# Designing a minibinder against phage tail protein X

The target is phage tail protein X, from a bacterial source; the sequence used here may be one domain of it.

Target sequence: MATKTYTTIQGDTWDGIAYKTIGSEYYMTDLIEANPAHRETVIFSAGVVLTIPEITTPTTTNLPPWKRVSS

The site combines helices and loops. It offers aromatic and nonpolar side chains (W14, Y19, Y26, M28, V42, I43), several acidic ones (D15, E25, D30, E33, E40) and the basic R39.

Starting 92-residue binder: SNRYRYDFRGMTYRQIKDMYDEMKDKLKELRPMMKGKALRLAGAMEKSMGMLKDLFDNNDEKNVSPYVLRRMRGNLMYMYIFLMDIIDEINQ

None of these binders has been made or assayed, so all structures and binding outcomes are computed. Each candidate is built on, and compared with, the parent sequence, meaning the best design up to that point. Swaps are always in the binder.

## 1. R70→L

After R70→L, the predicted affinity for the target is lower. In the parent sequence, this helix 3 arginine lies against target Y19 and E25; with leucine, the binder has no reliable placement. Leucine is shorter and uncharged, which probably suits an aromatic and acidic patch less well. R70 stays.

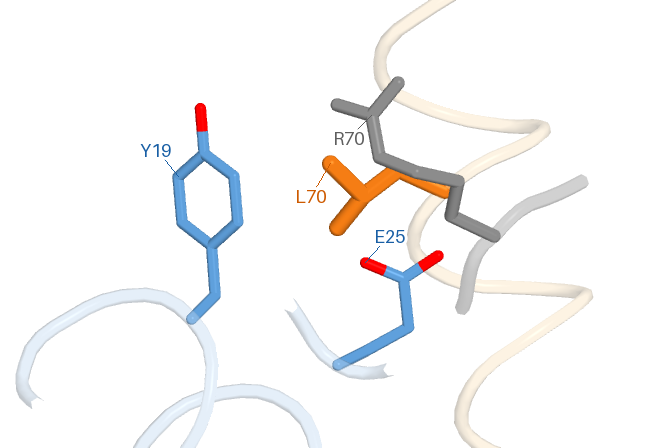
R70→L beside target Y19 and E25, with the old side chain in gray, the new one in orange and target residues in blue. In every panel, a dashed line is a polar contact in that particular model; the discussion ignores those that don't recur across predictions.

## 2. Y4→E and D7→N

Introduced into the binder, Y4→E and D7→N give an improved predicted affinity. Both are loop positions. Y4 only grazes target T29, E33 and R39, whereas E4 meets target T59 and forms a salt bridge with target R68. Position 7 trades contact with target Y26 for a backbone hydrogen bond to target T61. Binder R5 also gains a salt bridge to target E33, and binder M19 reaches target P64.

Engaging the target's C-terminal stretch plausibly helps, though this candidate alone cannot separate the swaps. It becomes the parent sequence.

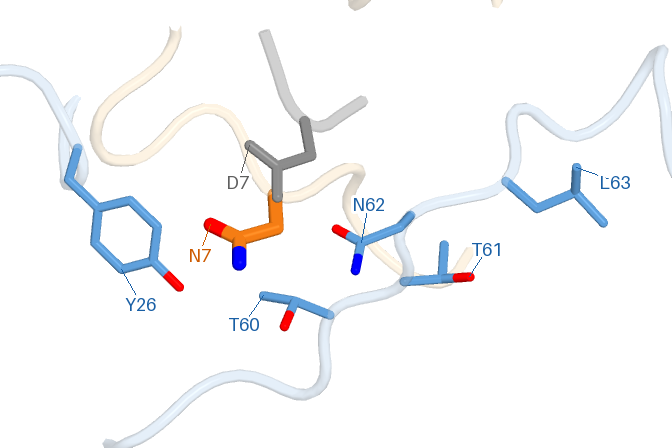
D7→N with target Y26 and T60 through L63.

## 3. R5→E and E22→G

All told, the variant with R5→E and E22→G is predicted to bind more weakly. Loop residue R5 forms salt bridges with target D30 and E33 and backbone hydrogen bonds with target T59 and T61. E22, in helix 1, pairs with target K67 and hydrogen-bonds to target W66.

The variant's position on the target is uncertain. Glutamate at 5 could repel the nearby acids, while glycine at 22 removes a side chain and may loosen the helix. Either could be responsible, and neither is kept.

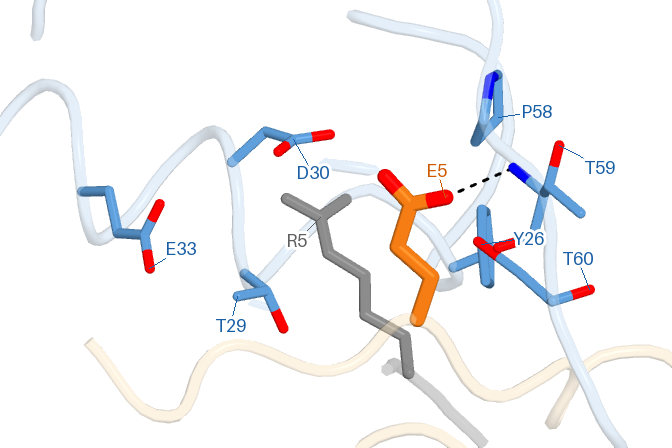
R5→E among target residues including T29, D30, E33 and T59.

## 4. G74→Q

Following G74→Q, the target is expected to be bound far worse than by the parent sequence. This helix 3 glycine just brushes target D15 and M28, and no dependable complex emerges with glutamine. The helix likely passes too close to the target here to fit a long side chain, so glycine remains.

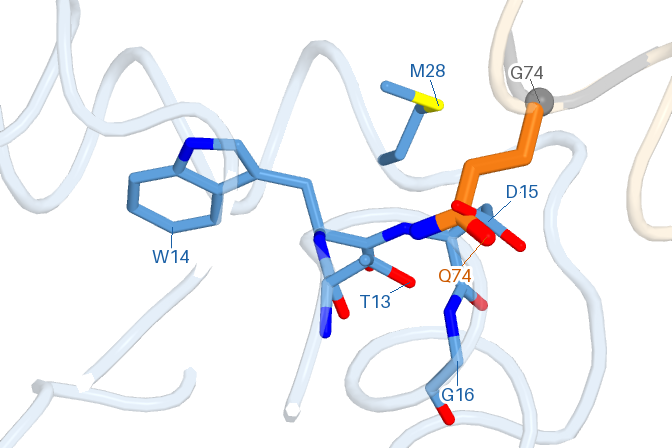
G74→Q laid onto the earlier design's pose, with target T13 through G16 and M28.

## 5. D85→W

Predicted binding strength for the D85→W variant is far lower than for the parent sequence. D85, in helix 3, forms a salt bridge with target R39, and the variant cannot be placed with confidence. Tryptophan removes the complementary charge and adds considerable bulk, either of which could explain the loss. The swap is dropped.

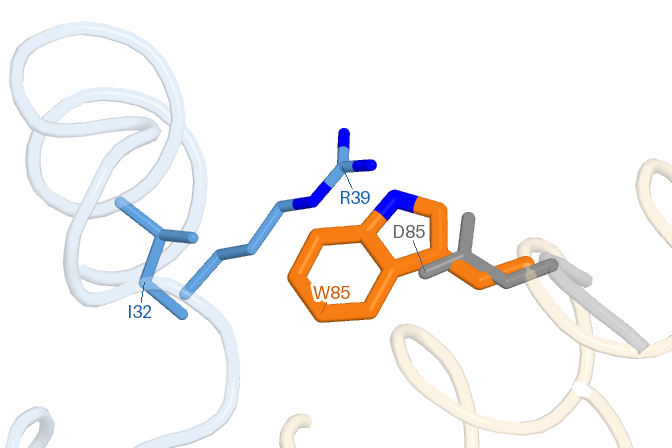
D85→W with target I32 and R39.

## 6. R70→F and Y80→V

After R70→F and Y80→V, the computed affinity is much lower. In the parent's helix 3, R70 rests on target Y19 and E25, and Y80 on target P65 and W66. The variant has no well-defined binding mode. Phenylalanine offers the acid no charge, and valine may be too short to replace the tyrosine ring, but their shares in the loss are unknown. Both are discarded.

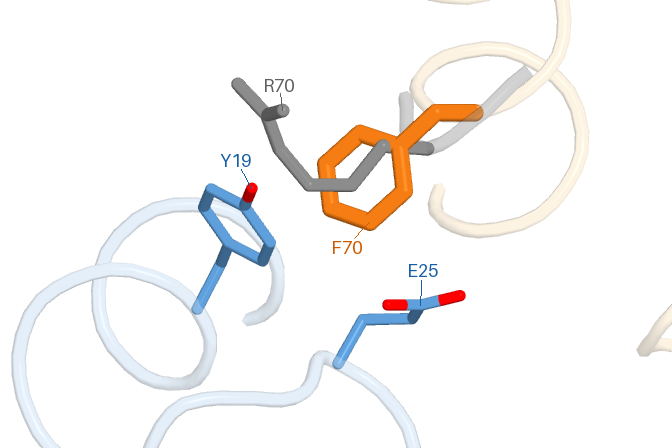
R70→F with target Y19 and E25.

## 7. M77→D

Introduced into the binder, M77→D gives a severely compromised predicted affinity. The helix 3 methionine nestles against target E25, Y26 and M28; with aspartate, no convincing arrangement is found. Burying a negative charge among nonpolar groups, next to another acid, is probably costly. M77 is retained.

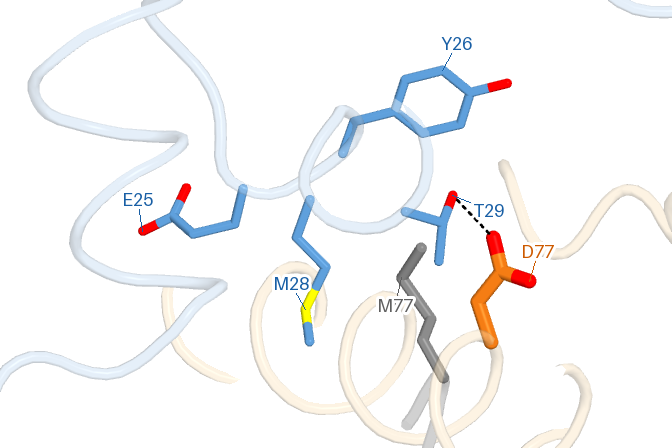
M77→D with target E25, Y26, M28 and T29.

## 8. E4→Y

All told, the E4→Y variant is modelled to bind the target more weakly. Restoring the starting tyrosine gives up the contacts with target T59 and R68 for a faint touch on target T29 and R39. Binder R5 loses its salt bridge to target E33, and binder R5 and N7 lose their backbone bonds to target T61.

This isolates a contribution from E4, which appears to hold the loop alongside the target's C-terminal stretch. The parent sequence keeps it.

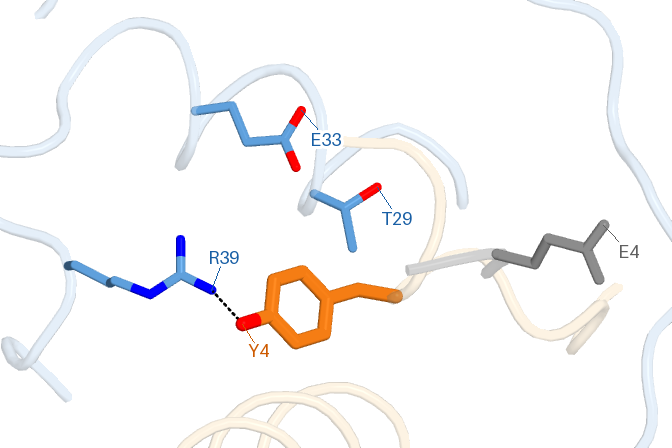
E4→Y with target T29, E33 and R39, the old binder laid onto the new pose.

## 9. A44→P

Following A44→P, the target is expected to be bound far better than by the parent sequence. In helix 2, alanine scarcely reaches target V42, while proline sits against target E40. Elsewhere, target Y26 gains packing from binder F8 and hydrogen bonds from binder R73 and the G10 backbone. Binder L41 and Y78 lose contact with target E40 and T41, respectively.

Proline often disrupts helices, but here it may reshape helix 2 in a way that seats the binder better. This candidate becomes the parent sequence.

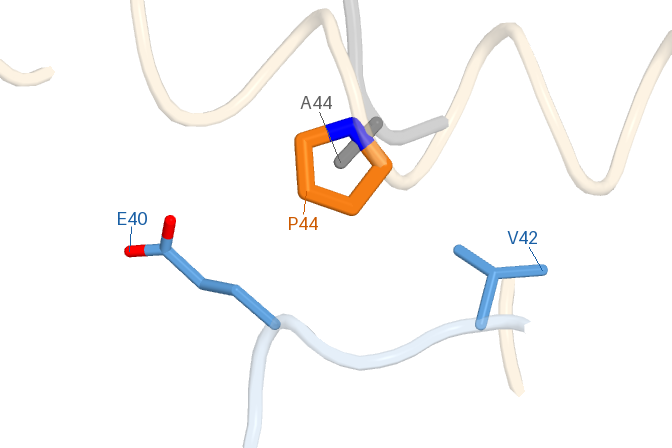
A44→P with target E40 and V42.

## 10. Y6→Q and R73→Y

Computed binding strength for the variant with Y6→Q and R73→Y is far below that of the parent sequence. Loop residue Y6 lies along target N62, L63 and P64, where glutamine makes no lasting contact. At 73, in helix 3, tyrosine touches target E25 and Y26 but lacks arginine's salt bridge to the former and hydrogen bond to the latter.

Binder F8 and M77 also come away from target Y26, and M77 from target E25. Lost aromatic packing and lost charge pairing may both matter. Neither swap is carried forward.

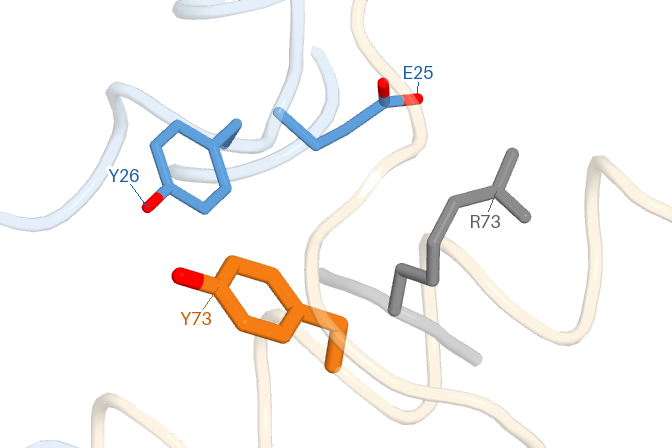
R73→Y with target E25 and Y26.

## 11. N7→D

After N7→D, the predicted affinity is about the same. Either loop residue bonds to target T61 through its backbone, which may explain the tolerance. Together with candidate 8, this points to E4 as the main source of the gain in candidate 2.

The contacts that binder F8, G10 and R73 gain with target Y26 in candidate 9 disappear here at no evident cost, so they are unlikely to explain the proline's benefit. N7 stays.

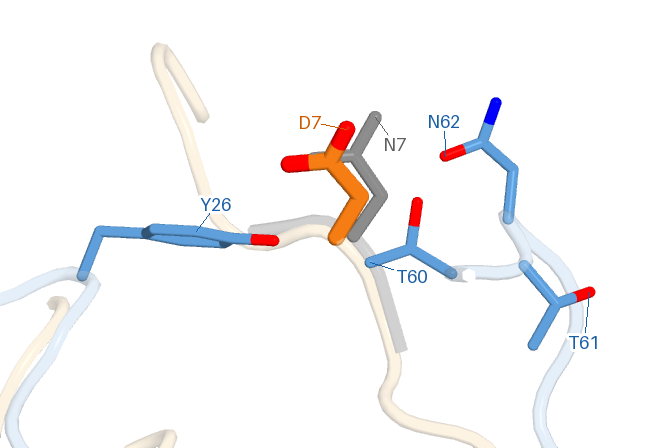
N7→D with target Y26, T60, T61 and N62.

## 12. R71→Y

Introduced into the binder, R71→Y gives a modelled affinity that is greatly compromised. R71 reaches from helix 3 to form a salt bridge with target D15, and the tyrosine variant has no trustworthy pose. A neutral, rigid ring presumably cannot stand in for that charge pair. The arginine is kept.

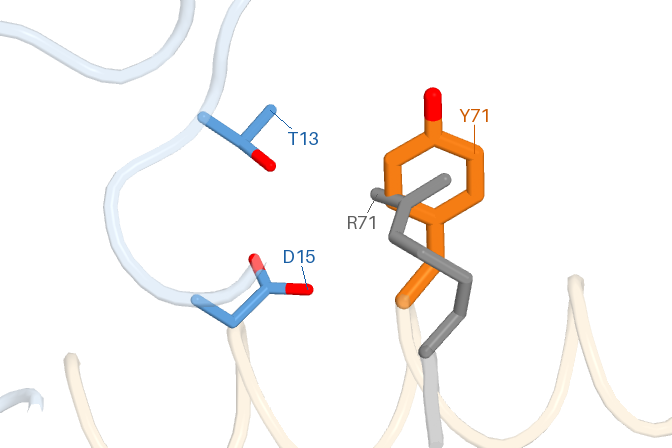
R71→Y with target T13 and D15.

## 13. R9→D and P44→K

All told, the variant with R9→D and P44→K is predicted to bind much more weakly. Loop position 9 still contacts target Y26, but lysine at 44 only skims target E40 and V42. Target Y26 loses its packing with binder F8 and its hydrogen bonds with binder G10 and R73. New contacts from binder N7 to target T60, and from binder Y78 to target T13 and W14, do not compensate.

Removing the proline is a plausible cause given candidate 9, although an extra acid near an acidic surface may also hurt. The parent sequence is unchanged.

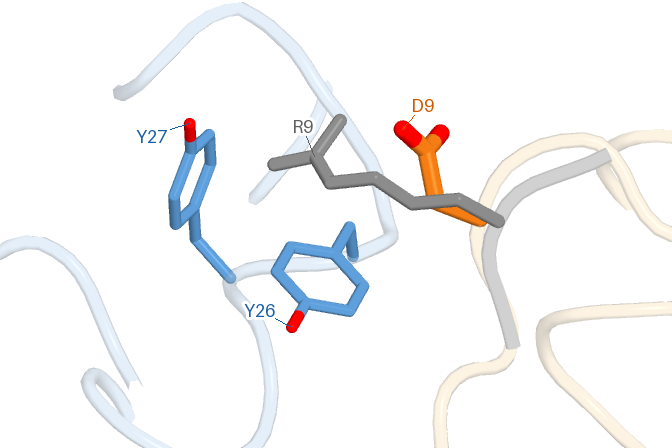
R9→D with target Y26 and Y27.

## 14. K47→R and R70→K

Following K47→R and R70→K, the target is expected to be bound far worse than by the parent sequence. K47 in helix 2 leans on target V42, and R70 in helix 3 on target Y19 and E25; the variant's placement is unresolved. Both swaps preserve charge, so side-chain shape or hydrogen bonding seems to matter at one position or both. Neither is adopted.

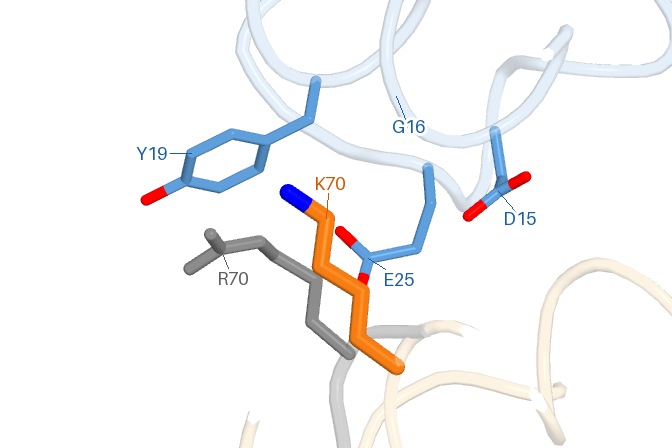
R70→K with target D15, G16, Y19 and E25.

## 15. F82→M

Predicted binding strength for the F82→M variant is higher than for the parent sequence. The helix 3 phenylalanine presses on target R39 and E40, while methionine hardly meets R39, so its own contacts do not explain the gain. However, binder L41 regains target E40 and binder K47 reaches target I43. A slimmer, flexible side chain may let helix 2 settle against this target loop. This is now the parent sequence.

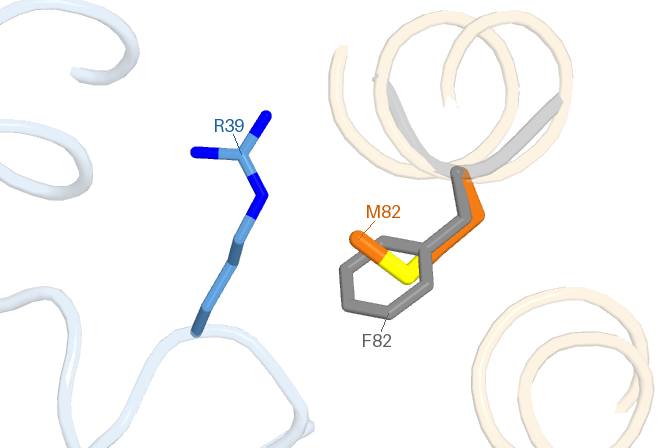
F82→M with target R39, the old binder laid onto the new pose.

## 16. R70→N

After R70→N, the computed affinity for the target is lower. Asparagine keeps contact with target E25 but no longer reaches target Y19. Target E25 also loses its salt bridge with binder R73 and its packing with binder M77. As with leucine, a shorter, neutral side chain seems unable to do this arginine's job, and R70 remains.

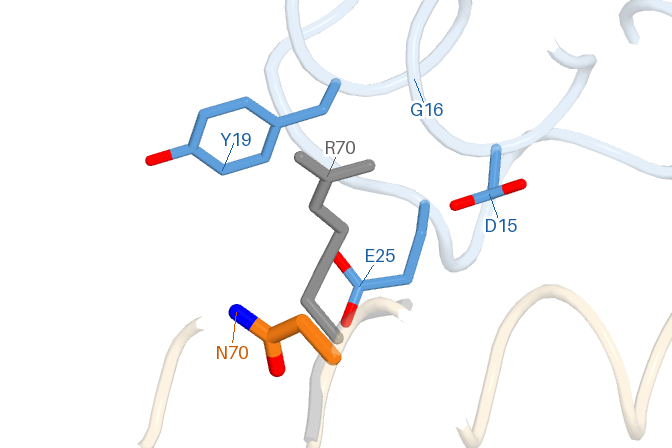
R70→N with target D15, G16, Y19 and E25.

## 17. R40→K

Introduced into the binder, R40→K gives a predicted affinity that is roughly conserved. The helix 2 arginine forms a salt bridge with target E40, whereas lysine finds no stable partner. That bridge apparently contributes little, perhaps because water competes for it. The parent sequence keeps R40.

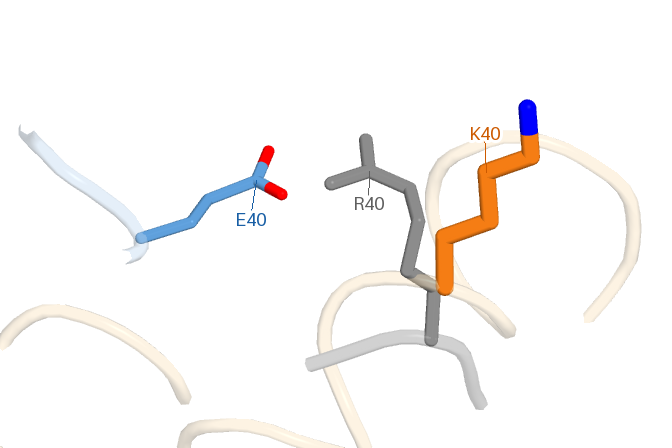
Binder R40→K with target E40.

## 18. Q15→E

All told, the Q15→E variant is predicted to bind about as well as the parent sequence. Neither side chain at this helix 1 position holds a contact with the target, which fits the result. Binder Y78 gains a hydrogen bond to the backbone of target E40 without clear benefit, and the swap is not kept.

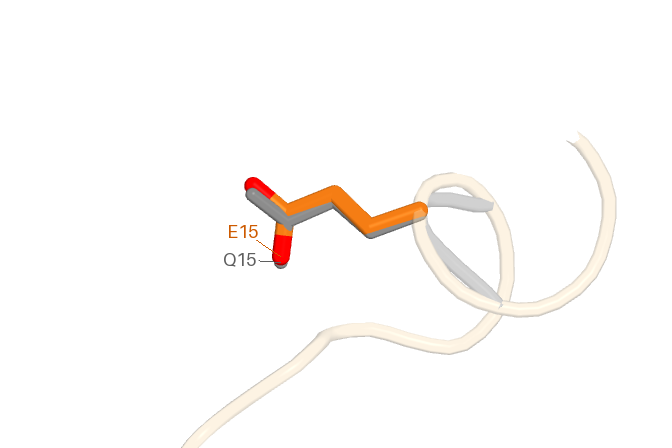
Q15→E, the old binder laid onto the new pose, with no target residue near enough to draw.

## The resulting design

The best design carries Y4→E, D7→N, A44→P and F82→M. It is predicted to bind far better than the starting binder, and its interface is modelled with confidence.

Final sequence: SNRERYNFRGMTYRQIKDMYDEMKDKLKELRPMMKGKALRLAGPMEKSMGMLKDLFDNNDEKNVSPYVLRRMRGNLMYMYIMLMDIIDEINQ

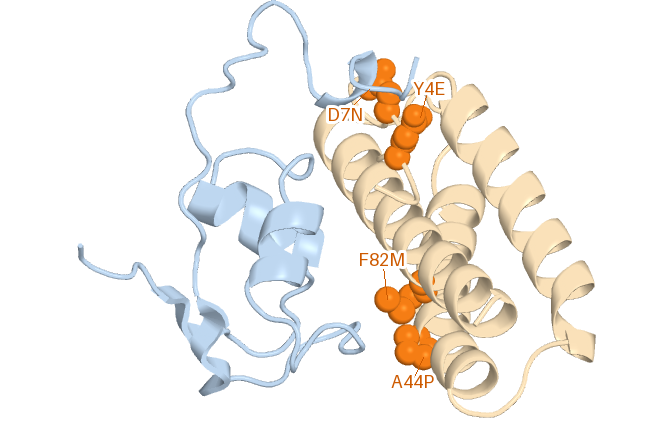
The whole final complex, with the target in pale blue, the binder in pale orange and side chains that differ from the start as orange spheres.

## What this target wants from a binder

The predictions favor an interface carried by binder helix 3, with a nonpolar center and complementary charges around it. Binder M77 covers target Y26 and M28, and G74 probably allows a close approach. Binder Y78 lies on target W14, M28, I32 and V42, though no swap tests it. Around them, the favored residues are arginine at 70 for target Y19 and E25, arginine at 71 for target D15, and aspartate at 85 for target R39.

Beyond that center, the predictions favor glutamate at binder position 4, proline at 44 and methionine over phenylalanine at 82. Binder R5, Y6, K47 and R73 look worth keeping, but the evidence comes only from paired swaps. Positions 7, 15 and 40 tolerate the conservative changes tried.

The changes to avoid, as modelled, are bulk at 74, an acid at 77, short neutral residues at 70, and aromatic rings in place of the charges at 71 and 85.